# A minibinder against an actinomycete antibiotic biosynthesis monooxygenase

The starting design is a 64-residue minibinder that rests a strand and a helix against a mostly helical patch of its target, antibiotic biosynthesis monooxygenase from Actinomycetes. Nothing here is measured: all structures and outcomes come from computational prediction.

Target sequence: MLLVCRFATTPDLLARARTALELLTTADGCLGGELGRSVDEPDRWVLTVRFASVDAYRRALSPFPVREHVVPLLSEALADEPATFETLLRAKAGSVEQHESLRA

Starting design: SVDYDYEIELTVARDGRRNVFVFYAFRSDLPELQGLAERLRRNGTRAESIIITDLAEARRLRQQ

The two are predicted to dock like this:
Amino acid sequence: MLLVCRFATTPDLLARARTALELLTTADGCLGGELGRSVDEPDRWVLTVRFASVDAYRRALSPFPVREHVVPLLSEALADEPATFETLLRAKAGSVEQHESLRA
Amino acid sequence: SVDYDYEIELTVARDGRRNVFVFYAFRSDLPELQGLAERLRRNGTRAESIIITDLAEARRLRQQ
Repeated sequence: MLLVCRFATTPDLLARARTALELLTTADGCLGGELGRSVDEPDRWVLTVRFASVDAYRRALSPFPVREHVVPLLSEALADEPATFETLLRAKAGSVEQHESLRA
Repeated sequence: SVDYDYEIELTVARDGRRNVFVFYAFRSDLPELQGLAERLRRNGTRAESIIITDLAEARRLRQQ
């Protein structure tokens, strides 16, 4: 499961994203995450976080510190595109794993 | 794994668009959901709906 949230620049975005990454990557079933800035559009940012499953993501959002700090941040993401995705293919070192979709 | 009491579906609106968050909660967390809605409101985000599913009730009914 992939979380991909896009943001416009705000003065506190980096600090809030740091806190979000610390909290989310501590959760069981979190596989890692990153905050990036667009190379070509410097007013655009992306937060990516990977989870083992949709249930792992839902459980990661459930502790009070996450609801307090992370959900408000994610609610500020640019909402013109989806932010949550099933992982169907994962690759490392030239090896590709395929995962079944929960949808046909 | 932790057995939560509720599944929470929170739909928030911002700039004419919706985001949906699904997470879990204990019964003791329900008052905090009001605080979350207030914090979202301050950022120009409106909690549009909160749907609460009682997971403990569902488990109890299946065991009858």

On the binder's second strand, Phe21, Phe23 and Tyr24 meet a stretch of the target running from Asp55 to Ser75. The binder's first helix sets Leu36 and Leu40 against target Pro72, while its Asp29 and Glu32 form salt bridges with target Arg67. Each variant mutates the best design so far.

## The second strand and its surroundings

Does Phe23→Ile reduce the binder's affinity for the target?

Prediction: Yes, modelled affinity decreases, so Phe23 stays. Both side chains reach from the second strand to target Leu61 and Arg67. With isoleucine, binder Leu33 also meets Arg67, but binder Phe21 loses target Val71. The smaller, branched side chain may seat the strand less well.

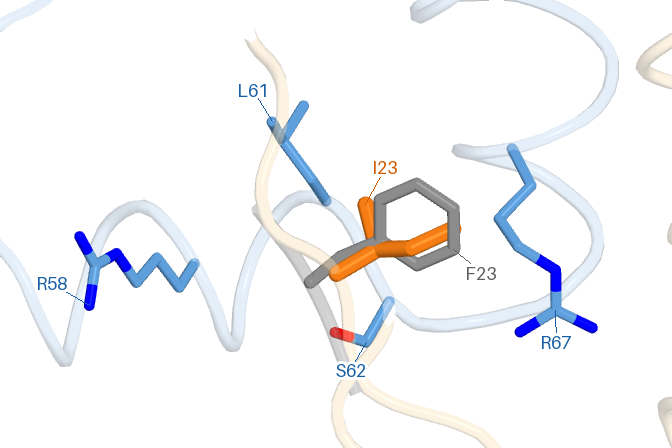
Phe23→Ile, with the old side chain in gray, the new one in orange, and target Arg58, Leu61, Ser62 and Arg67 in blue. Throughout, dashed lines are the polar contacts of just the one model drawn; some don't hold up in repeat predictions, and the text doesn't count them.

Is Arg17→Gln bad news for binding?

Prediction: No, predicted binding rises, and Gln17 is carried forward. On the second strand, arginine lies against target Ala79 and Asp80. Glutamine gives up Asp80 but stays on Ala79 and hydrogen-bonds to its backbone. A shorter, neutral amide may fit this target loop better.

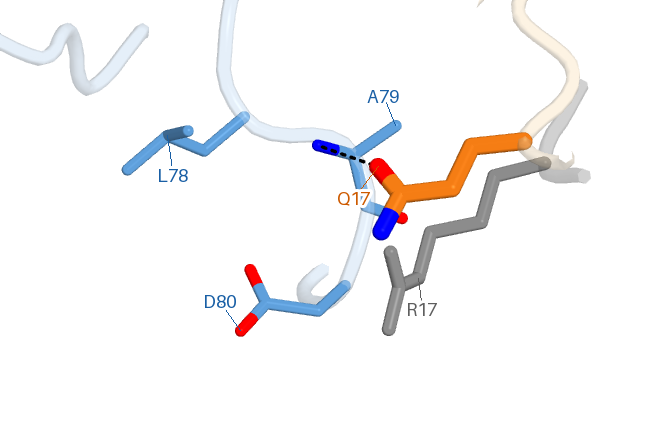
Arg17→Gln beside target Leu78, Ala79 and Asp80.

If we introduce Tyr24→Gln and Arg39→Gln, should we expect the binder to improve?

Prediction: No, expect a steep decline, and neither is kept. Binder Tyr24 normally hydrogen-bonds to target Asp55, lies against Arg58 and Arg59, and makes a backbone hydrogen bond to Ser62. On the binder's helix, Arg39 touches target Glu68. The variant cannot be placed reliably on the target, and alone it cannot tell us which mutation matters.

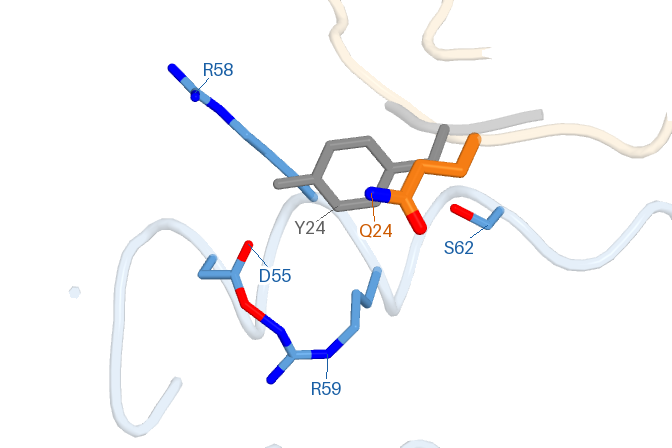
Tyr24→Gln with target Asp55, Arg58, Arg59 and Ser62.

How does Tyr4→Asn rate: helps, hurts or neutral?

Prediction: It hurts badly, so Tyr4 stays. This tyrosine in the binder's N-terminal loop rests on target Ser62. With asparagine, no dependable bound arrangement emerges. The large ring may help brace this end of the interface.

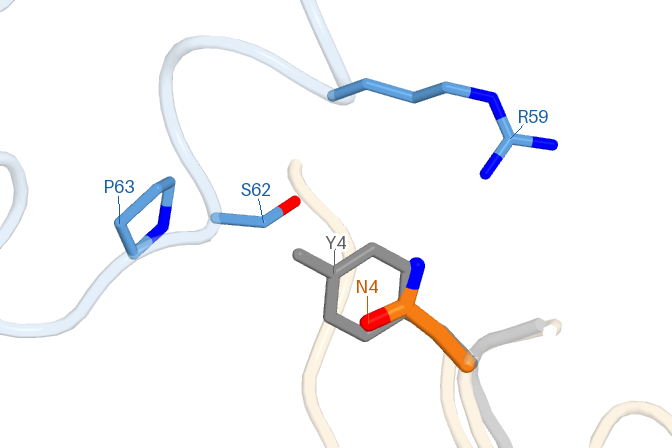
Tyr4→Asn near target Arg59, Ser62 and Pro63.

## The helix and the neighbouring strands

Does Arg39→Gln alone reduce affinity?

Prediction: No, computed affinity seems steady, and the mutation is not adopted. Arginine's packing against target Glu68 gives way to a hydrogen bond with that residue's backbone, apparently an even trade. This points to Tyr24→Gln as the likely cause of the earlier pair's decline.

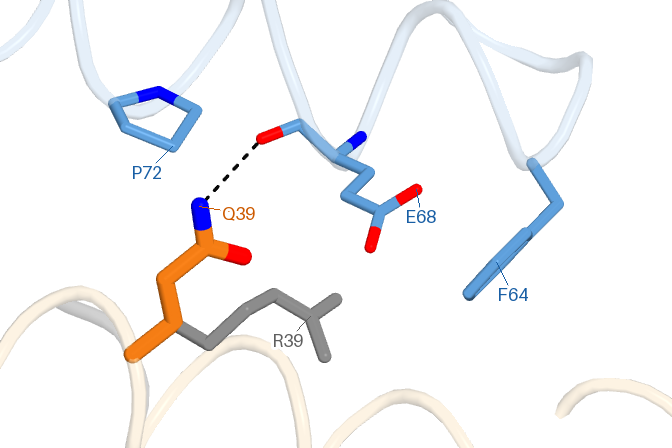
Arg39→Gln with target Phe64, Glu68 and Pro72.

Are Val22→Gln and Leu40→Asn bad news for binding?

Prediction: Yes, predicted binding suffers, and both are dropped. On the strand, Gln22 keeps valine's contact with target Arg58 and adds a hydrogen bond. On the helix, Asn40 loses leucine's hold on target Pro72, and binder Arg39 leaves target Glu68. Lost nonpolar packing may outweigh the new bond, though the mutations are not tested separately.

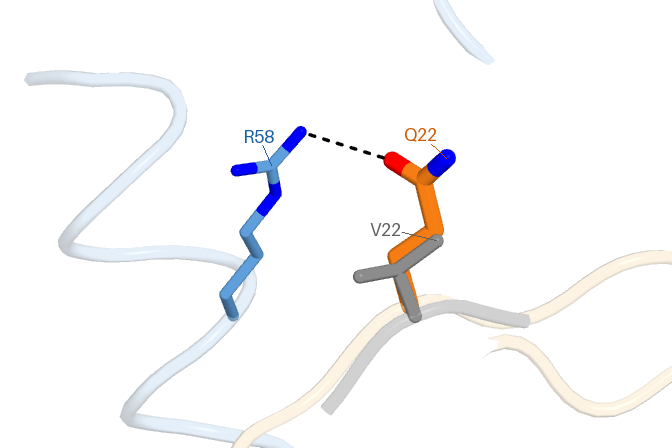
Val22→Gln beside target Arg58.

If we introduce Arg39→Ile and Asn43→Arg, should the binder improve?

Prediction: Yes, improvement is expected, and both helix mutations are carried forward. Ile39 keeps the contact with target Glu68 and also reaches Pro72. Arg43 replaces asparagine's hydrogen bond to target Glu76 with a salt bridge, although it lies against the target's like-charged Arg16. Binder Gln17 loses its bond to the target backbone. Better packing, charge pairing or both could explain the gain.

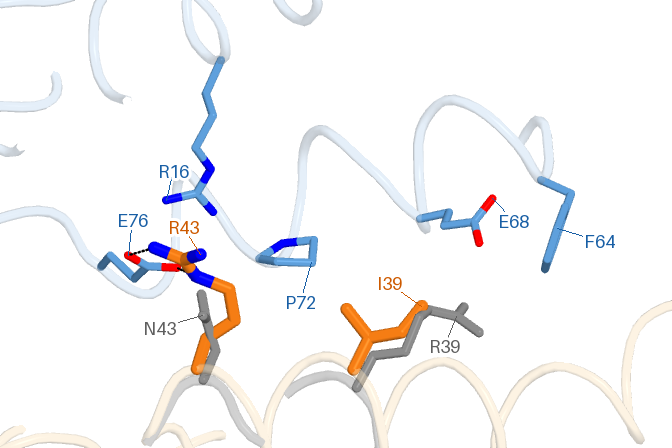
Asn43→Arg and Arg39→Ile with target Arg16, Phe64, Glu68, Pro72 and Glu76.

How do Val12→Phe and Val22→Tyr rate: helpful, harmful or neutral?

Prediction: Very harmful, so both valines stay. On the first strand, Phe12 presses against target Ser75, which valine only grazes. Tyr22 remains on target Arg58. Despite new contacts elsewhere, binder Phe21 loses target Val71 and Ser75, and binder Ile39 loses target Glu68. One or both bulky rings may push the strands out of place.

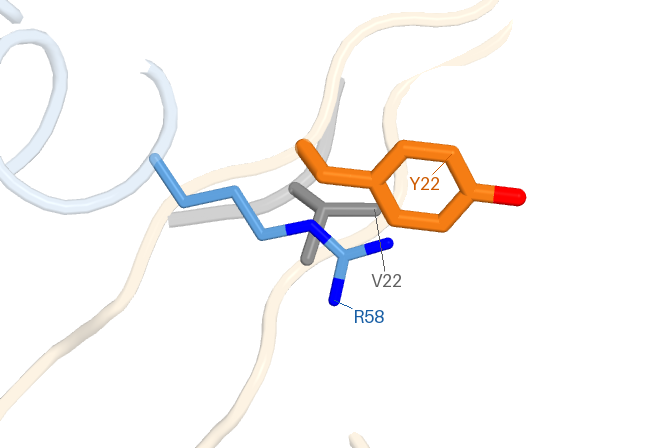
Val22→Tyr beside target Arg58.

## Around target Arg67 and Ser75

Do Glu32→Arg and Leu40→Ile reduce affinity?

Prediction: No, modelled affinity holds about level, and neither is adopted. Helix position 32 loses its salt bridge to target Arg67 but still touches Phe64. Ile40, like leucine, rests on target Pro72. Binder Gln17 gains hydrogen bonds to the backbone of target Ala79 and Asp80, which may offset the loss, or the bridge may contribute little.

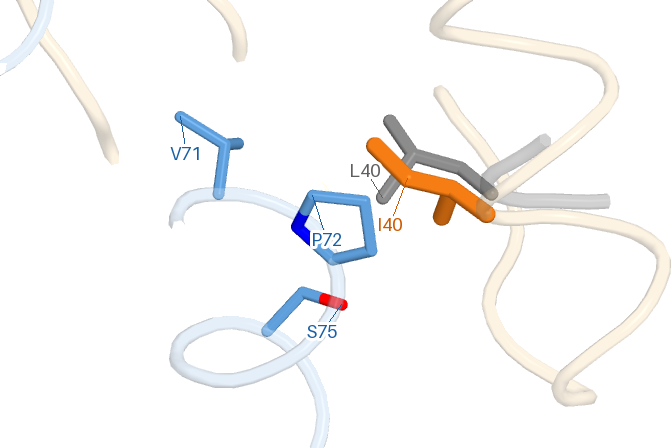
Leu40→Ile with target Val71, Pro72 and Ser75.

Do Phe23→Met and Arg43→Lys spell trouble for binding?

Prediction: Yes, predicted binding falls sharply, and both are discarded. Met23 keeps target Leu61 but loses Arg67. Lys43 touches target Pro72 and no longer pairs with Glu76, while binder Leu36 and Ile39 both leave Pro72. The flat ring and arginine's broad charged tip may offer shapes that their replacements cannot, but their shares of the effect are unknown.

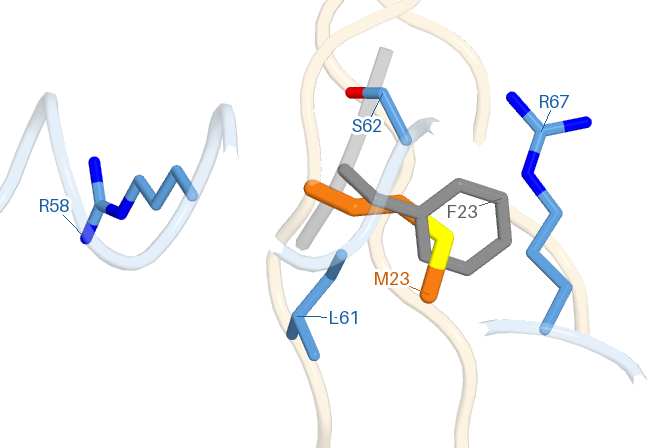
Phe23→Met among target Arg58, Leu61, Ser62 and Arg67.

If we introduce Val12→Ser and Glu32→Ala, should we expect improvement?

Prediction: No, expect no meaningful change, and the best design so far stands. Ser12, like valine, only skims target Ser75. Ala32 still meets target Phe64, but neither it nor binder Asp29 forms a salt bridge with target Arg67. Those bridges appear dispensable.

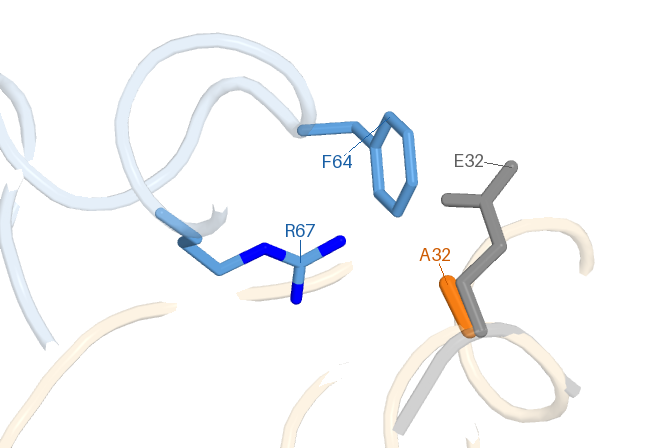
Glu32→Ala beside target Phe64 and Arg67.

Do Phe21→Asn and Glu32→Lys help, hurt or make no difference?

Prediction: They help, and both are carried forward. Phe21 lies against target Val71, Leu74 and Ser75; asparagine keeps Val71 and hydrogen-bonds to Ser75. Lys32 retains target Phe64 as the salt bridges to Arg67 disappear. Elsewhere, binder Glu7 pairs with target Arg58, and binder Gln17 regains its bond to target Ala79. Earlier variants changing position 32 are neutral, so a polar partner for Ser75 is a plausible explanation, but Asn21 is never tested alone.

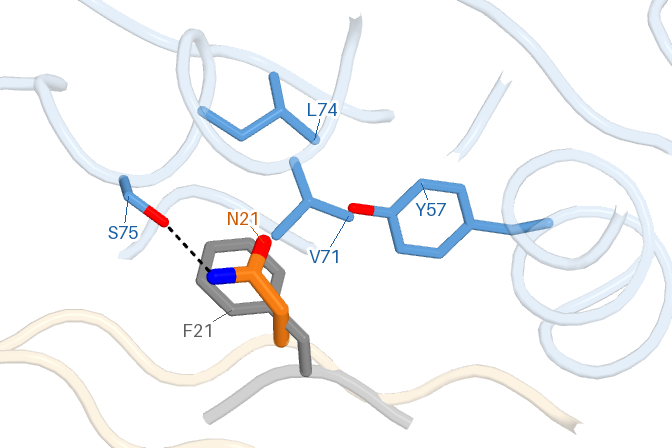
Phe21→Asn among target Tyr57, Val71, Leu74 and Ser75.

## The rim and the patch around target Pro72

Do Arg18→Phe and Leu40→Ile reduce affinity?

Prediction: Yes, expected affinity drops greatly, and neither is kept. Beforehand, Arg18 on the second strand only brushes target Ala79, while Leu40 covers target Pro72. The variant has no trustworthy placement, so its contacts cannot be read.

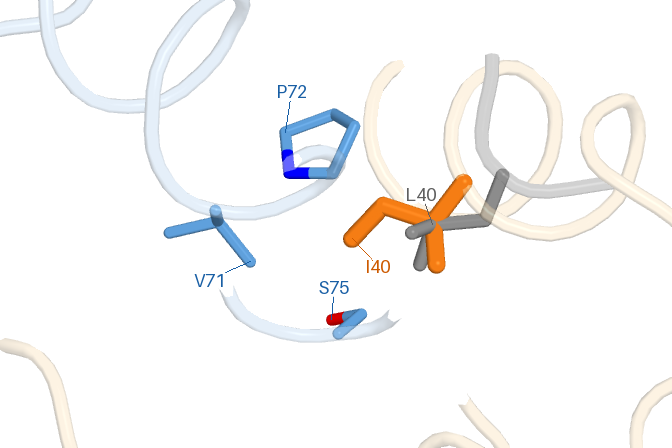
Leu40→Ile, with the variant overlaid on the earlier design's pose, near target Val71, Pro72 and Ser75.

Is Arg18→Phe on its own bad news for binding?

Prediction: Yes, predicted binding suffers severely, so Arg18 stays. The binder's position is again uncertain, and this mutation suffices to account for the preceding result. Arginine's faint contact with target Ala79 does not explain so large an effect.

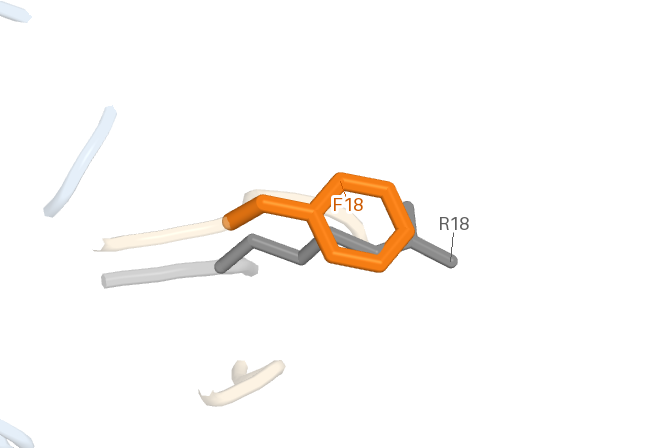
Arg18→Phe, with no target residue near enough to be drawn.

If we introduce Ile39→Arg and Leu40→Ile, should the binder improve?

Prediction: No, expect a large decline, and both are rejected. Arg39 gains a salt bridge with target Glu68 but gives up Pro72. Ile40 keeps target Pro72 and adds Ser75, while binder Leu36 loses target Val71. Since Ile40 is tolerated in an earlier pair, losing Ile39 is the likelier cause, although the surrounding sequence now differs.

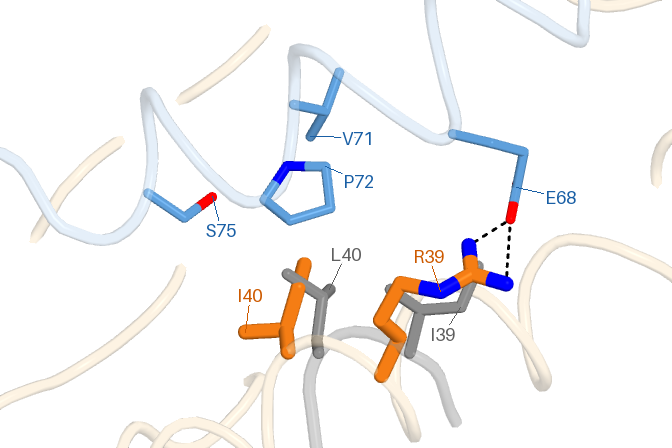
Leu40→Ile and Ile39→Arg with target Glu68, Val71, Pro72 and Ser75.

How do Leu10→Val and Thr45→Ser rate: helpful, harmful or neutral?

Prediction: Very harmful, and neither is kept. Leu10 on the first strand hardly reaches target Val71, and Thr45 on the third only grazes target Ser75 and Glu76. The variant yields no reliable complex, which such light contacts do not explain. Trimming these side chains might disturb the binder's own fold.

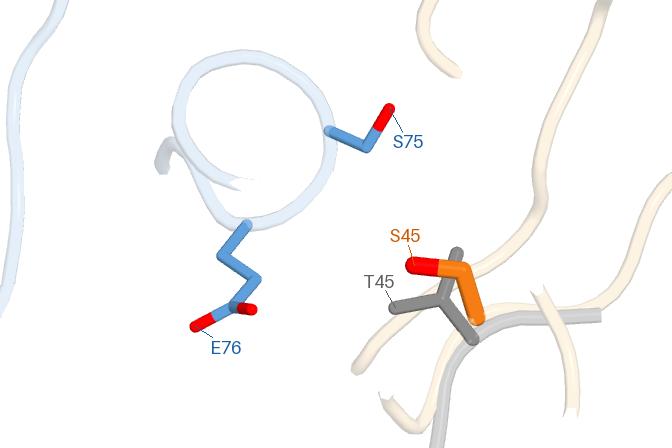
Thr45→Ser, with the variant overlaid on the earlier design's pose, near target Ser75 and Glu76.

## The whole interface

The best design overall carries Arg17→Gln, Phe21→Asn, Glu32→Lys, Arg39→Ile and Asn43→Arg. It is predicted to be far better than the start, and its interface is modelled with confidence.

Final design: SVDYDYEIELTVARDGQRNVNVFYAFRSDLPKLQGLAEILRRRGTRAESIIITDLAEARRLRQQ

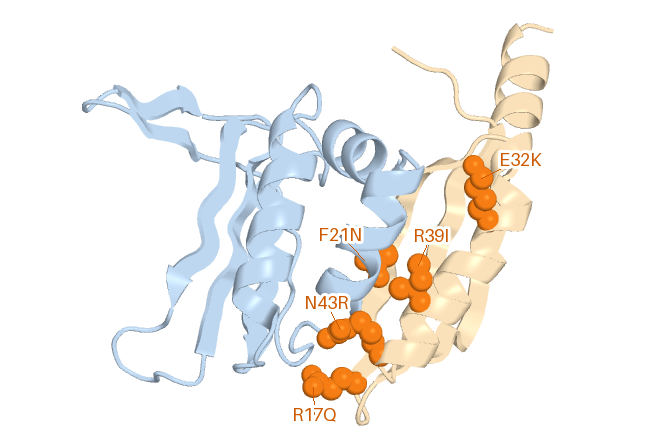
The final complex, with the target in pale blue, the binder in pale orange, and side chains that differ from the start as orange spheres.

The predictions favor aromatic side chains at binder positions 4, 23 and 24: tyrosine on target Ser62, phenylalanine against Leu61, Arg67 and Val71, and tyrosine by Asp55, Arg58 and Arg59. Toward target Ser75 and the following loop, they favor hydrogen-bonding amides: binder Gln17 and, less certainly, Asn21.

On the binder's helix, they favor nonpolar Leu36, Ile39 and Leu40 around target Pro72, with Arg43 pairing with target Asp12 and Glu76. Much of that evidence comes from paired mutations. Binder position 32 accepts varied side chains, all of which touch target Phe64.

The predictions argue against replacing binder Tyr4, Phe23 or Tyr24 with the non-aromatic residues tried, and against phenylalanine at position 18. They also disfavor bulky rings at 12 and 22 together, trimming 10 and 45 together, and combinations that strip nonpolar cover from target Pro72.